Designing an antibody Fv against a Silvimonas surface-adhesin protein E-like domain

This site asks a binder to cover nonpolar side chains while also satisfying the charged groups and exposed backbone of the loops around them. The target is a surface-adhesin protein E-like domain-containing protein from Silvimonas. All structures and binding effects here come from computational prediction, not measurement.

Target sequence: MLPLLLATTLFSLDGTNQIDMDSVKRMGNVVTVRMATSGLKLDKDPRIANALSDLELDCTAHKARIVDSFYFDQGYKLVNKTPPHDSKLTPYTDDSVFALVEAKLCDVPALLPAPAPASTK

Starting Fv: VH: EVQLVESGGGLVQPGGSLRLSCAASGFTVGDDYMHWVRQAPGKGLEWVASISPLKGIISYADSVKGRFTISADTSKNTAYLQMNSLRAEDTAVYYCARGPLVNYFLGPAYGMDYWGQGTLVTVSS VL: DIQMTQSPSSLSASVGDRVTITCRASQSVRGALAWYQQKPGKAPKLLIYSADDLQSGVPSRFSGSRSGTDFTLTISSLQPEDFATYYCQQDYRRTRTFGQGTKVEIK

Numbering is sequential along each chain. Binder residues and substitutions carry VH or VL, and all other residues belong to the target.

Step 1. If VH T28P is applied, binding is predicted to go up. This CDR-H1 position rests against D43 and K44 both before and after. Nearby, VH D31 gains packing on L42 and D43, although VL R30 loses a hydrogen bond to H62. Proline restricts the backbone and may hold the loop in a useful shape. The substitution is carried forward.

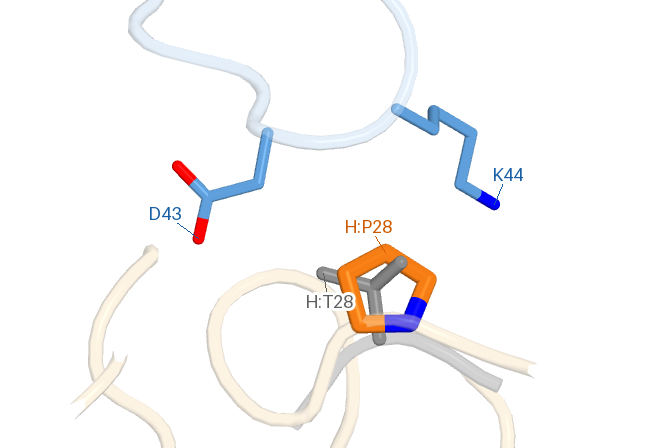
VH T28P beside D43 and K44, with the old side chain gray, the new one orange and target residues blue. Dashes in these pictures mark polar contacts in a single prediction; the description keeps to bonds found in a majority of the models.

Step 2. VL D91L appears to improve predicted binding. Both aspartate and leucine only graze T93 from this CDR-L3 position, but VL R96 gains a salt bridge to D95. Removing a negative charge near the acidic D94 and D95 plausibly frees that arginine to engage the target. The leucine joins the running best.

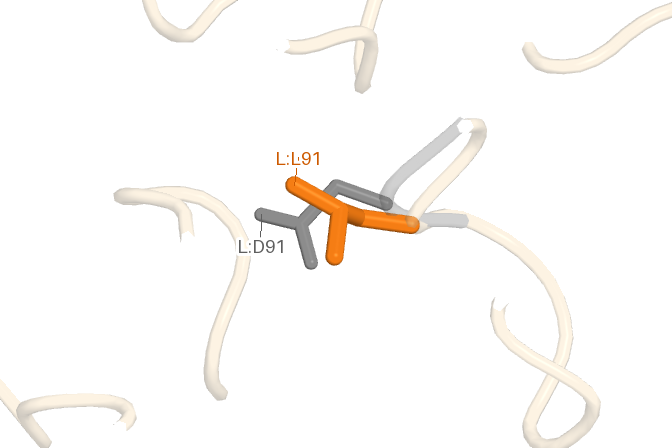
VL D91L, with no target residue close enough to draw.

Step 3. VH Y104L + VL R93S — predicted call: no difference. In CDR-H3, tyrosine packing on L42 and Y71 gives way to faint leucine contact with L40 and L42. In CDR-L3, serine gives up the salt bridge to D94. New contacts from VH L106 to the target's Y92 and T93 may compensate. Neither substitution is kept.

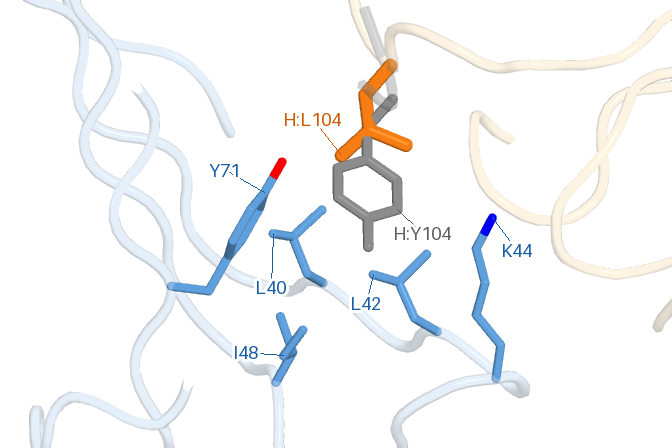
VH Y104L among L40, L42, K44, I48 and Y71.

Step 4. Under the VL G31Q variant, interaction with the target is predicted to be strongly disfavoured. The CDR-L1 glycine just brushes P91, whereas glutamine presses on P91 and K63. Across the interface, VH P28 and VH D31 lose contacts with L42 and D43. The added bulk may shift the whole Fv, so glycine stays.

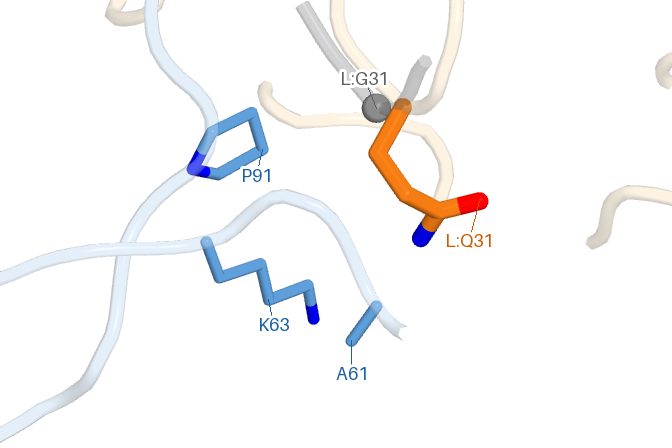
VL G31Q with A61, K63 and P91.

Step 5. Flagging VH L106M — probably indistinguishable from the running best in predicted binding. Methionine keeps this CDR-H3 position's packing on F98 and also reaches T90. Either flexible nonpolar side chain seems adequate here, and leucine is retained.

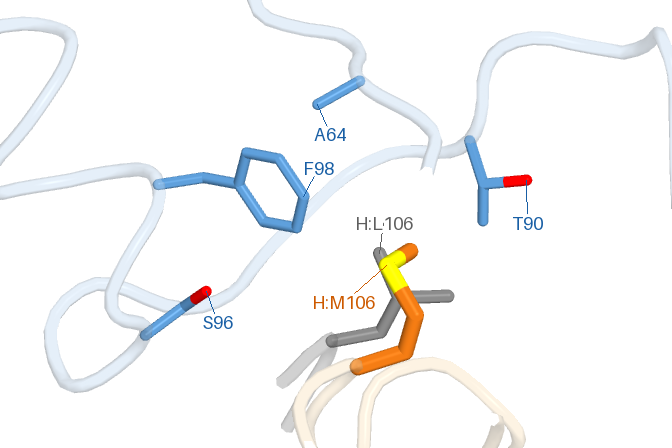
VH L106M with A64, T90, S96 and F98.

Step 6. If VH F105Y + VL A32V is applied, binding is expected to go up. The CDR-H3 phenylalanine packs on M35, T37, I66 and V97. Tyrosine packs on M35, S53, L55, I66, V97 and F98, and hydrogen-bonds to T37 and S53. Its backbone now pairs with V97 and F98 in place of a bond to S96. In CDR-L1, alanine's slight contact with P91 becomes valine packing on P91 and the target's Y92. Both positions seem to fit more closely, but the credit cannot be divided. Both substitutions are carried forward.

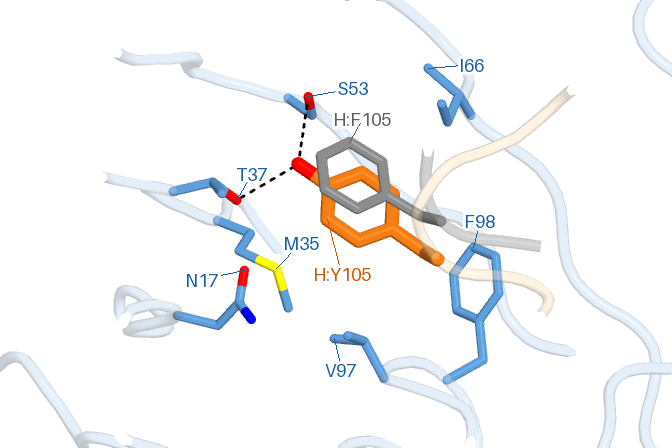
VH F105Y among N17, M35, T37, S53, I66, V97 and F98.

Step 7. VL R93S appears to have no effect on predicted binding. Made alone, it again trades the D94 salt bridge for minimal contact. That ion pair seems to contribute little, perhaps because water competes for both charges. The running best is unchanged.

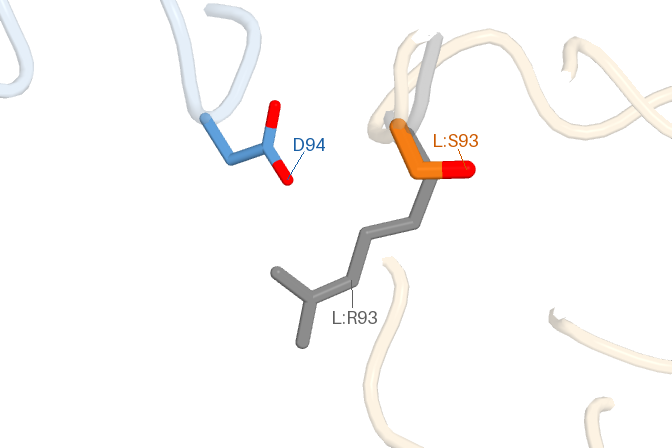
VL R93S beside D94.

Step 8. VL Y92E — predicted call: worse. Glutamate keeps the CDR-L3 backbone hydrogen bond to D94, but loses the ring's packing on T93 and D94 and brings like charges together. VH Y105 and VH L106 also lose backbone bonds, despite gains elsewhere at D95. Repulsion and lost packing probably both matter, and tyrosine stays.

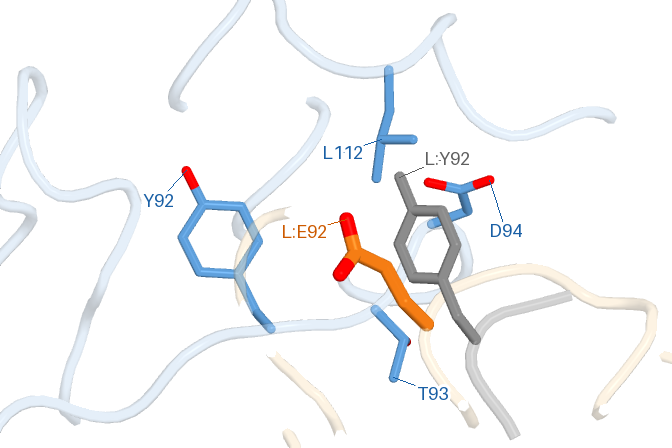
VL Y92E with the target's Y92, T93, D94 and L112.

Step 9. Under the VL V32I variant, modelled interaction with the target is strongly disfavoured. Isoleucine keeps the packing on P91 and the target's Y92 and adds T93, while VL R30 loses its hydrogen bond to H62. The contacts do not explain so large a drop, though the extra carbon may overfill a tight space. Valine stays.

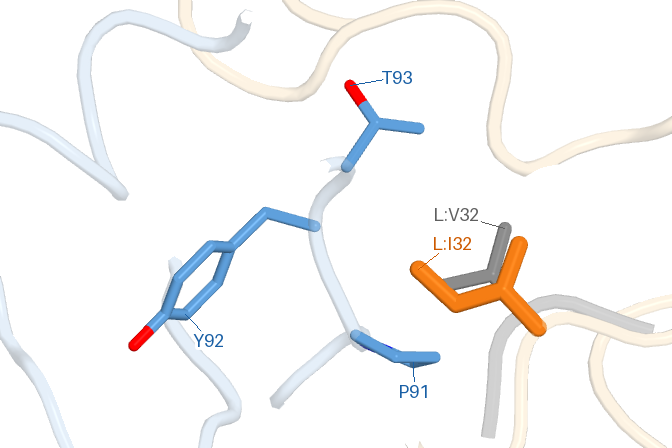
VL V32I against the target's P91, Y92 and T93.

Step 10. Flagging VH Y105F + VH L106N — probably level with the running best in predicted binding. Phenylalanine loses the hydrogen bonds to T37 and S53 but preserves the packing and backbone pairing. Asparagine still packs on the target's Y92 and F98, and its side chain bonds to the backbone of P91 and T93. The tyrosine hydroxyl may be dispensable, or asparagine may offset its loss. The pair is not kept.

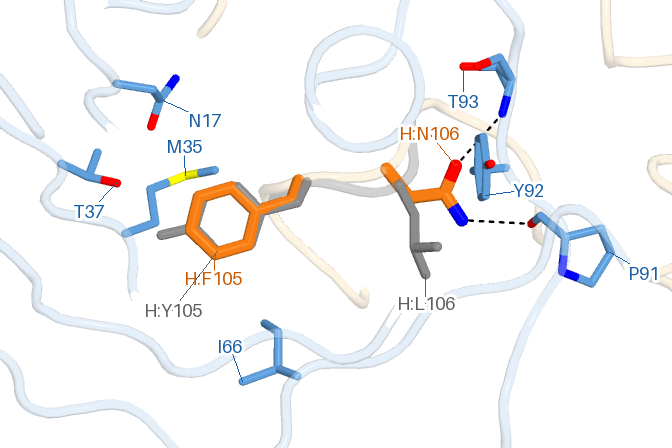
VH Y105F + VH L106N with the target's N17, M35, T37, I66, P91, Y92 and T93.

Step 11. If VH D31E is applied, binding is predicted to go down. Glutamate retains the CDR-H1 hydrogen bonds to the backbone of D43 and K44, along with the like charge near D43. Its packing moves from L42 and D43 to K44, and VH P28 loses D43. The longer side chain seems to hold the loops less snugly together, so aspartate stays.

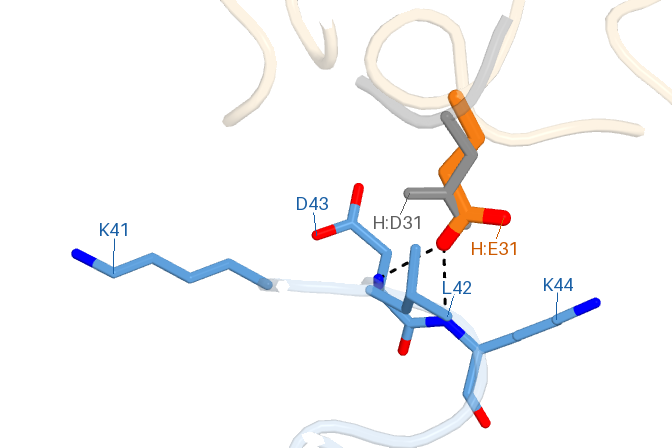
VH D31E beside K41, L42, D43 and K44.

Step 12. VL L91S appears to leave predicted binding unchanged. Serine, like leucine, scarcely meets T93. Since a small polar residue does as well as a larger nonpolar one, the gain in step 2 probably comes from removing the acid. Leucine is retained.

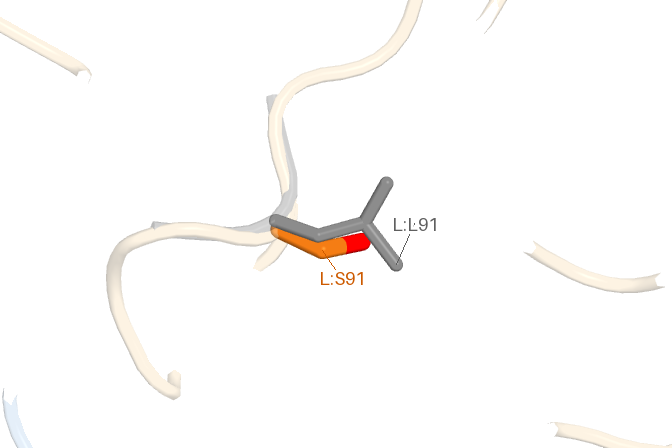
VL L91S, with no target residue within drawing range.

Step 13. VH G30I — predicted call: worse. Isoleucine packs on D43, which the CDR-H1 glycine only skims, but neighbouring VH D31 loses its packing on L42 and D43. The new side chain may displace a more useful contact or strain a turn suited to glycine. It is dropped.

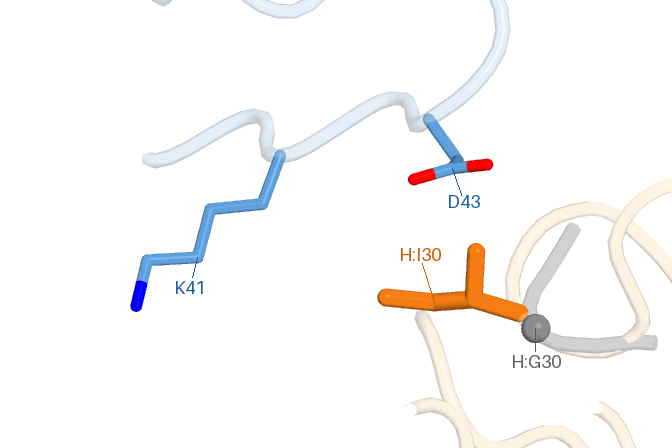
VH G30I beside K41 and D43.

Step 14. Under the VH G30L + VH Y104D variant, interaction is expected to be disfavoured. Leucine packs on L42 and D43, and VH D31 again loses both contacts. Aspartate gives up the tyrosine's packing on L40 and lies only loosely near the nonpolar I66. Either change could be responsible, although the CDR-H1 pattern echoes step 13. Neither is kept.

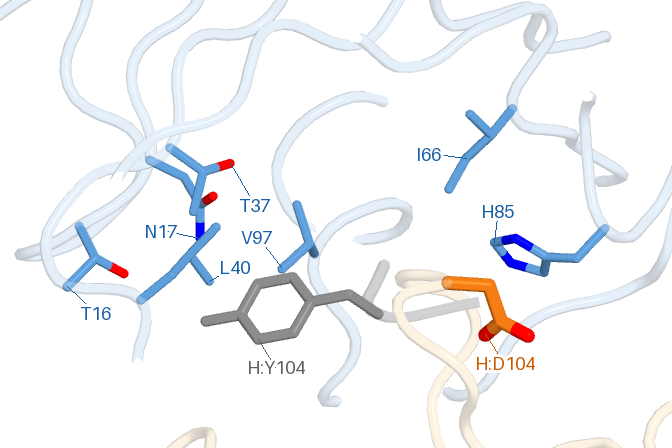
VH Y104D with T16, N17, T37, L40, I66, H85 and V97.

Step 15. Flagging VL R93V — probably on a par with the running best in predicted binding. Valine replaces the salt bridge with simple packing on D94. Together with the serine result, this suggests that the position needs no charge. Arginine remains.

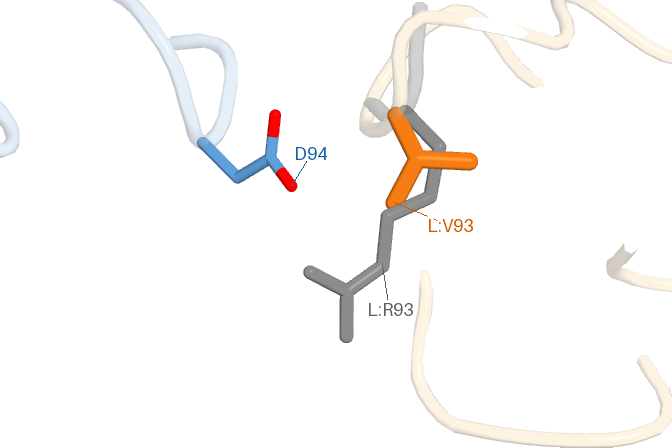
VL R93V beside D94.

Step 16. If VL R96D is applied, modelled binding goes down. The CDR-L3 salt bridge to D95 disappears, and aspartate finds no lasting target contact. VH Y105 also loses packing on S53 and L55 and its backbone bond to F98. Reversing the charge near the acidic loop plausibly unsettles CDR-H3 as well. Arginine stays.

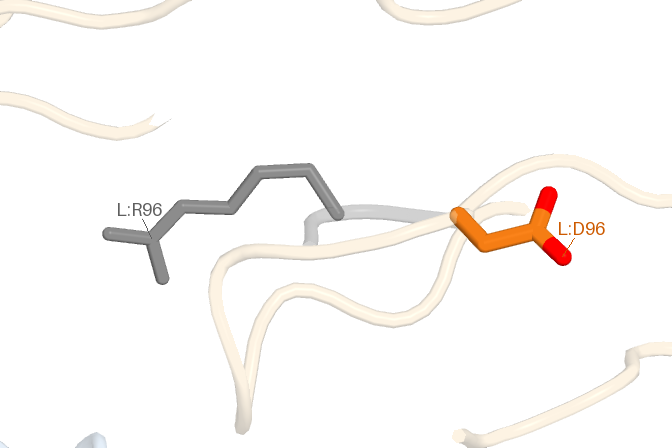
VL R96D, with the old binder laid onto the new pose and no target residue close enough to draw.

Step 17. VH D31N + VL D53S appears to impair predicted binding severely. Asparagine removes the like charge near D43, yet loses the packing and the hydrogen bonds to the backbone of D43 and K44. In CDR-L2, serine reduces the K88 salt bridge to a hydrogen bond. Two separate anchors seem to weaken at once, and neither can be blamed alone. The pair is rejected.

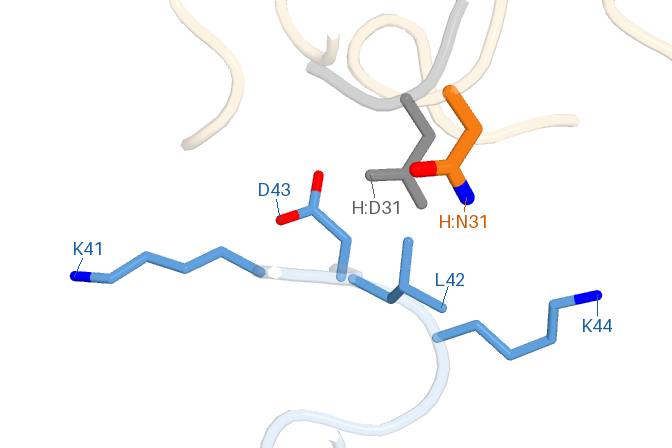
VH D31N beside K41, L42, D43 and K44.

The overall best is the design from step 6, carrying VH T28P + VH F105Y + VL D91L + VL A32V. It is predicted to bind far better than the starting Fv, with a confidently modelled interface.

Final Fv: VH: EVQLVESGGGLVQPGGSLRLSCAASGFPVGDDYMHWVRQAPGKGLEWVASISPLKGIISYADSVKGRFTISADTSKNTAYLQMNSLRAEDTAVYYCARGPLVNYYLGPAYGMDYWGQGTLVTVSS VL: DIQMTQSPSSLSASVGDRVTITCRASQSVRGVLAWYQQKPGKAPKLLIYSADDLQSGVPSRFSGSRSGTDFTLTISSLQPEDFATYYCQQLYRRTRTFGQGTKVEIK

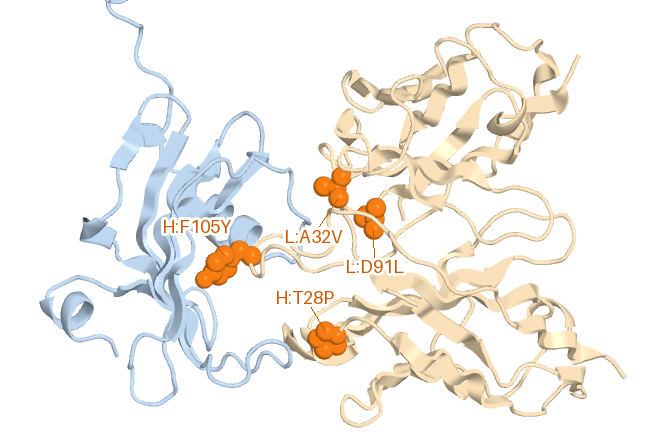
The final complex, with the target pale blue, the binder pale orange and side chains that differ from the start as orange spheres.

For this target, the predictions favor an aromatic ring at VH 105, seated among M35, L55, I66, V97 and F98 with its backbone paired to the last two. Neighbouring VH 106 covers F98 and accepts methionine as readily as leucine. Against the L42 to K44 loop, they favor proline at VH 28, glycine at VH 30 and the short aspartate at VH 31, despite its proximity to D43.

Along the P91 to D95 loop, the preferred arrangement is glycine at VL 31, valine at VL 32, a neutral residue at VL 91, tyrosine at VL 92 and arginine at VL 96. VL 93 is permissive. The salt bridges from VL R30 to E102, VL D53 to K88 and VL R94 to D95 persist, though none is tested alone. The predictions argue against acids at VL 91, VL 92 and VL 96, and against extra bulk at VH 30, VH 31, VL 31 and VL 32, where a new local contact repeatedly comes with losses elsewhere.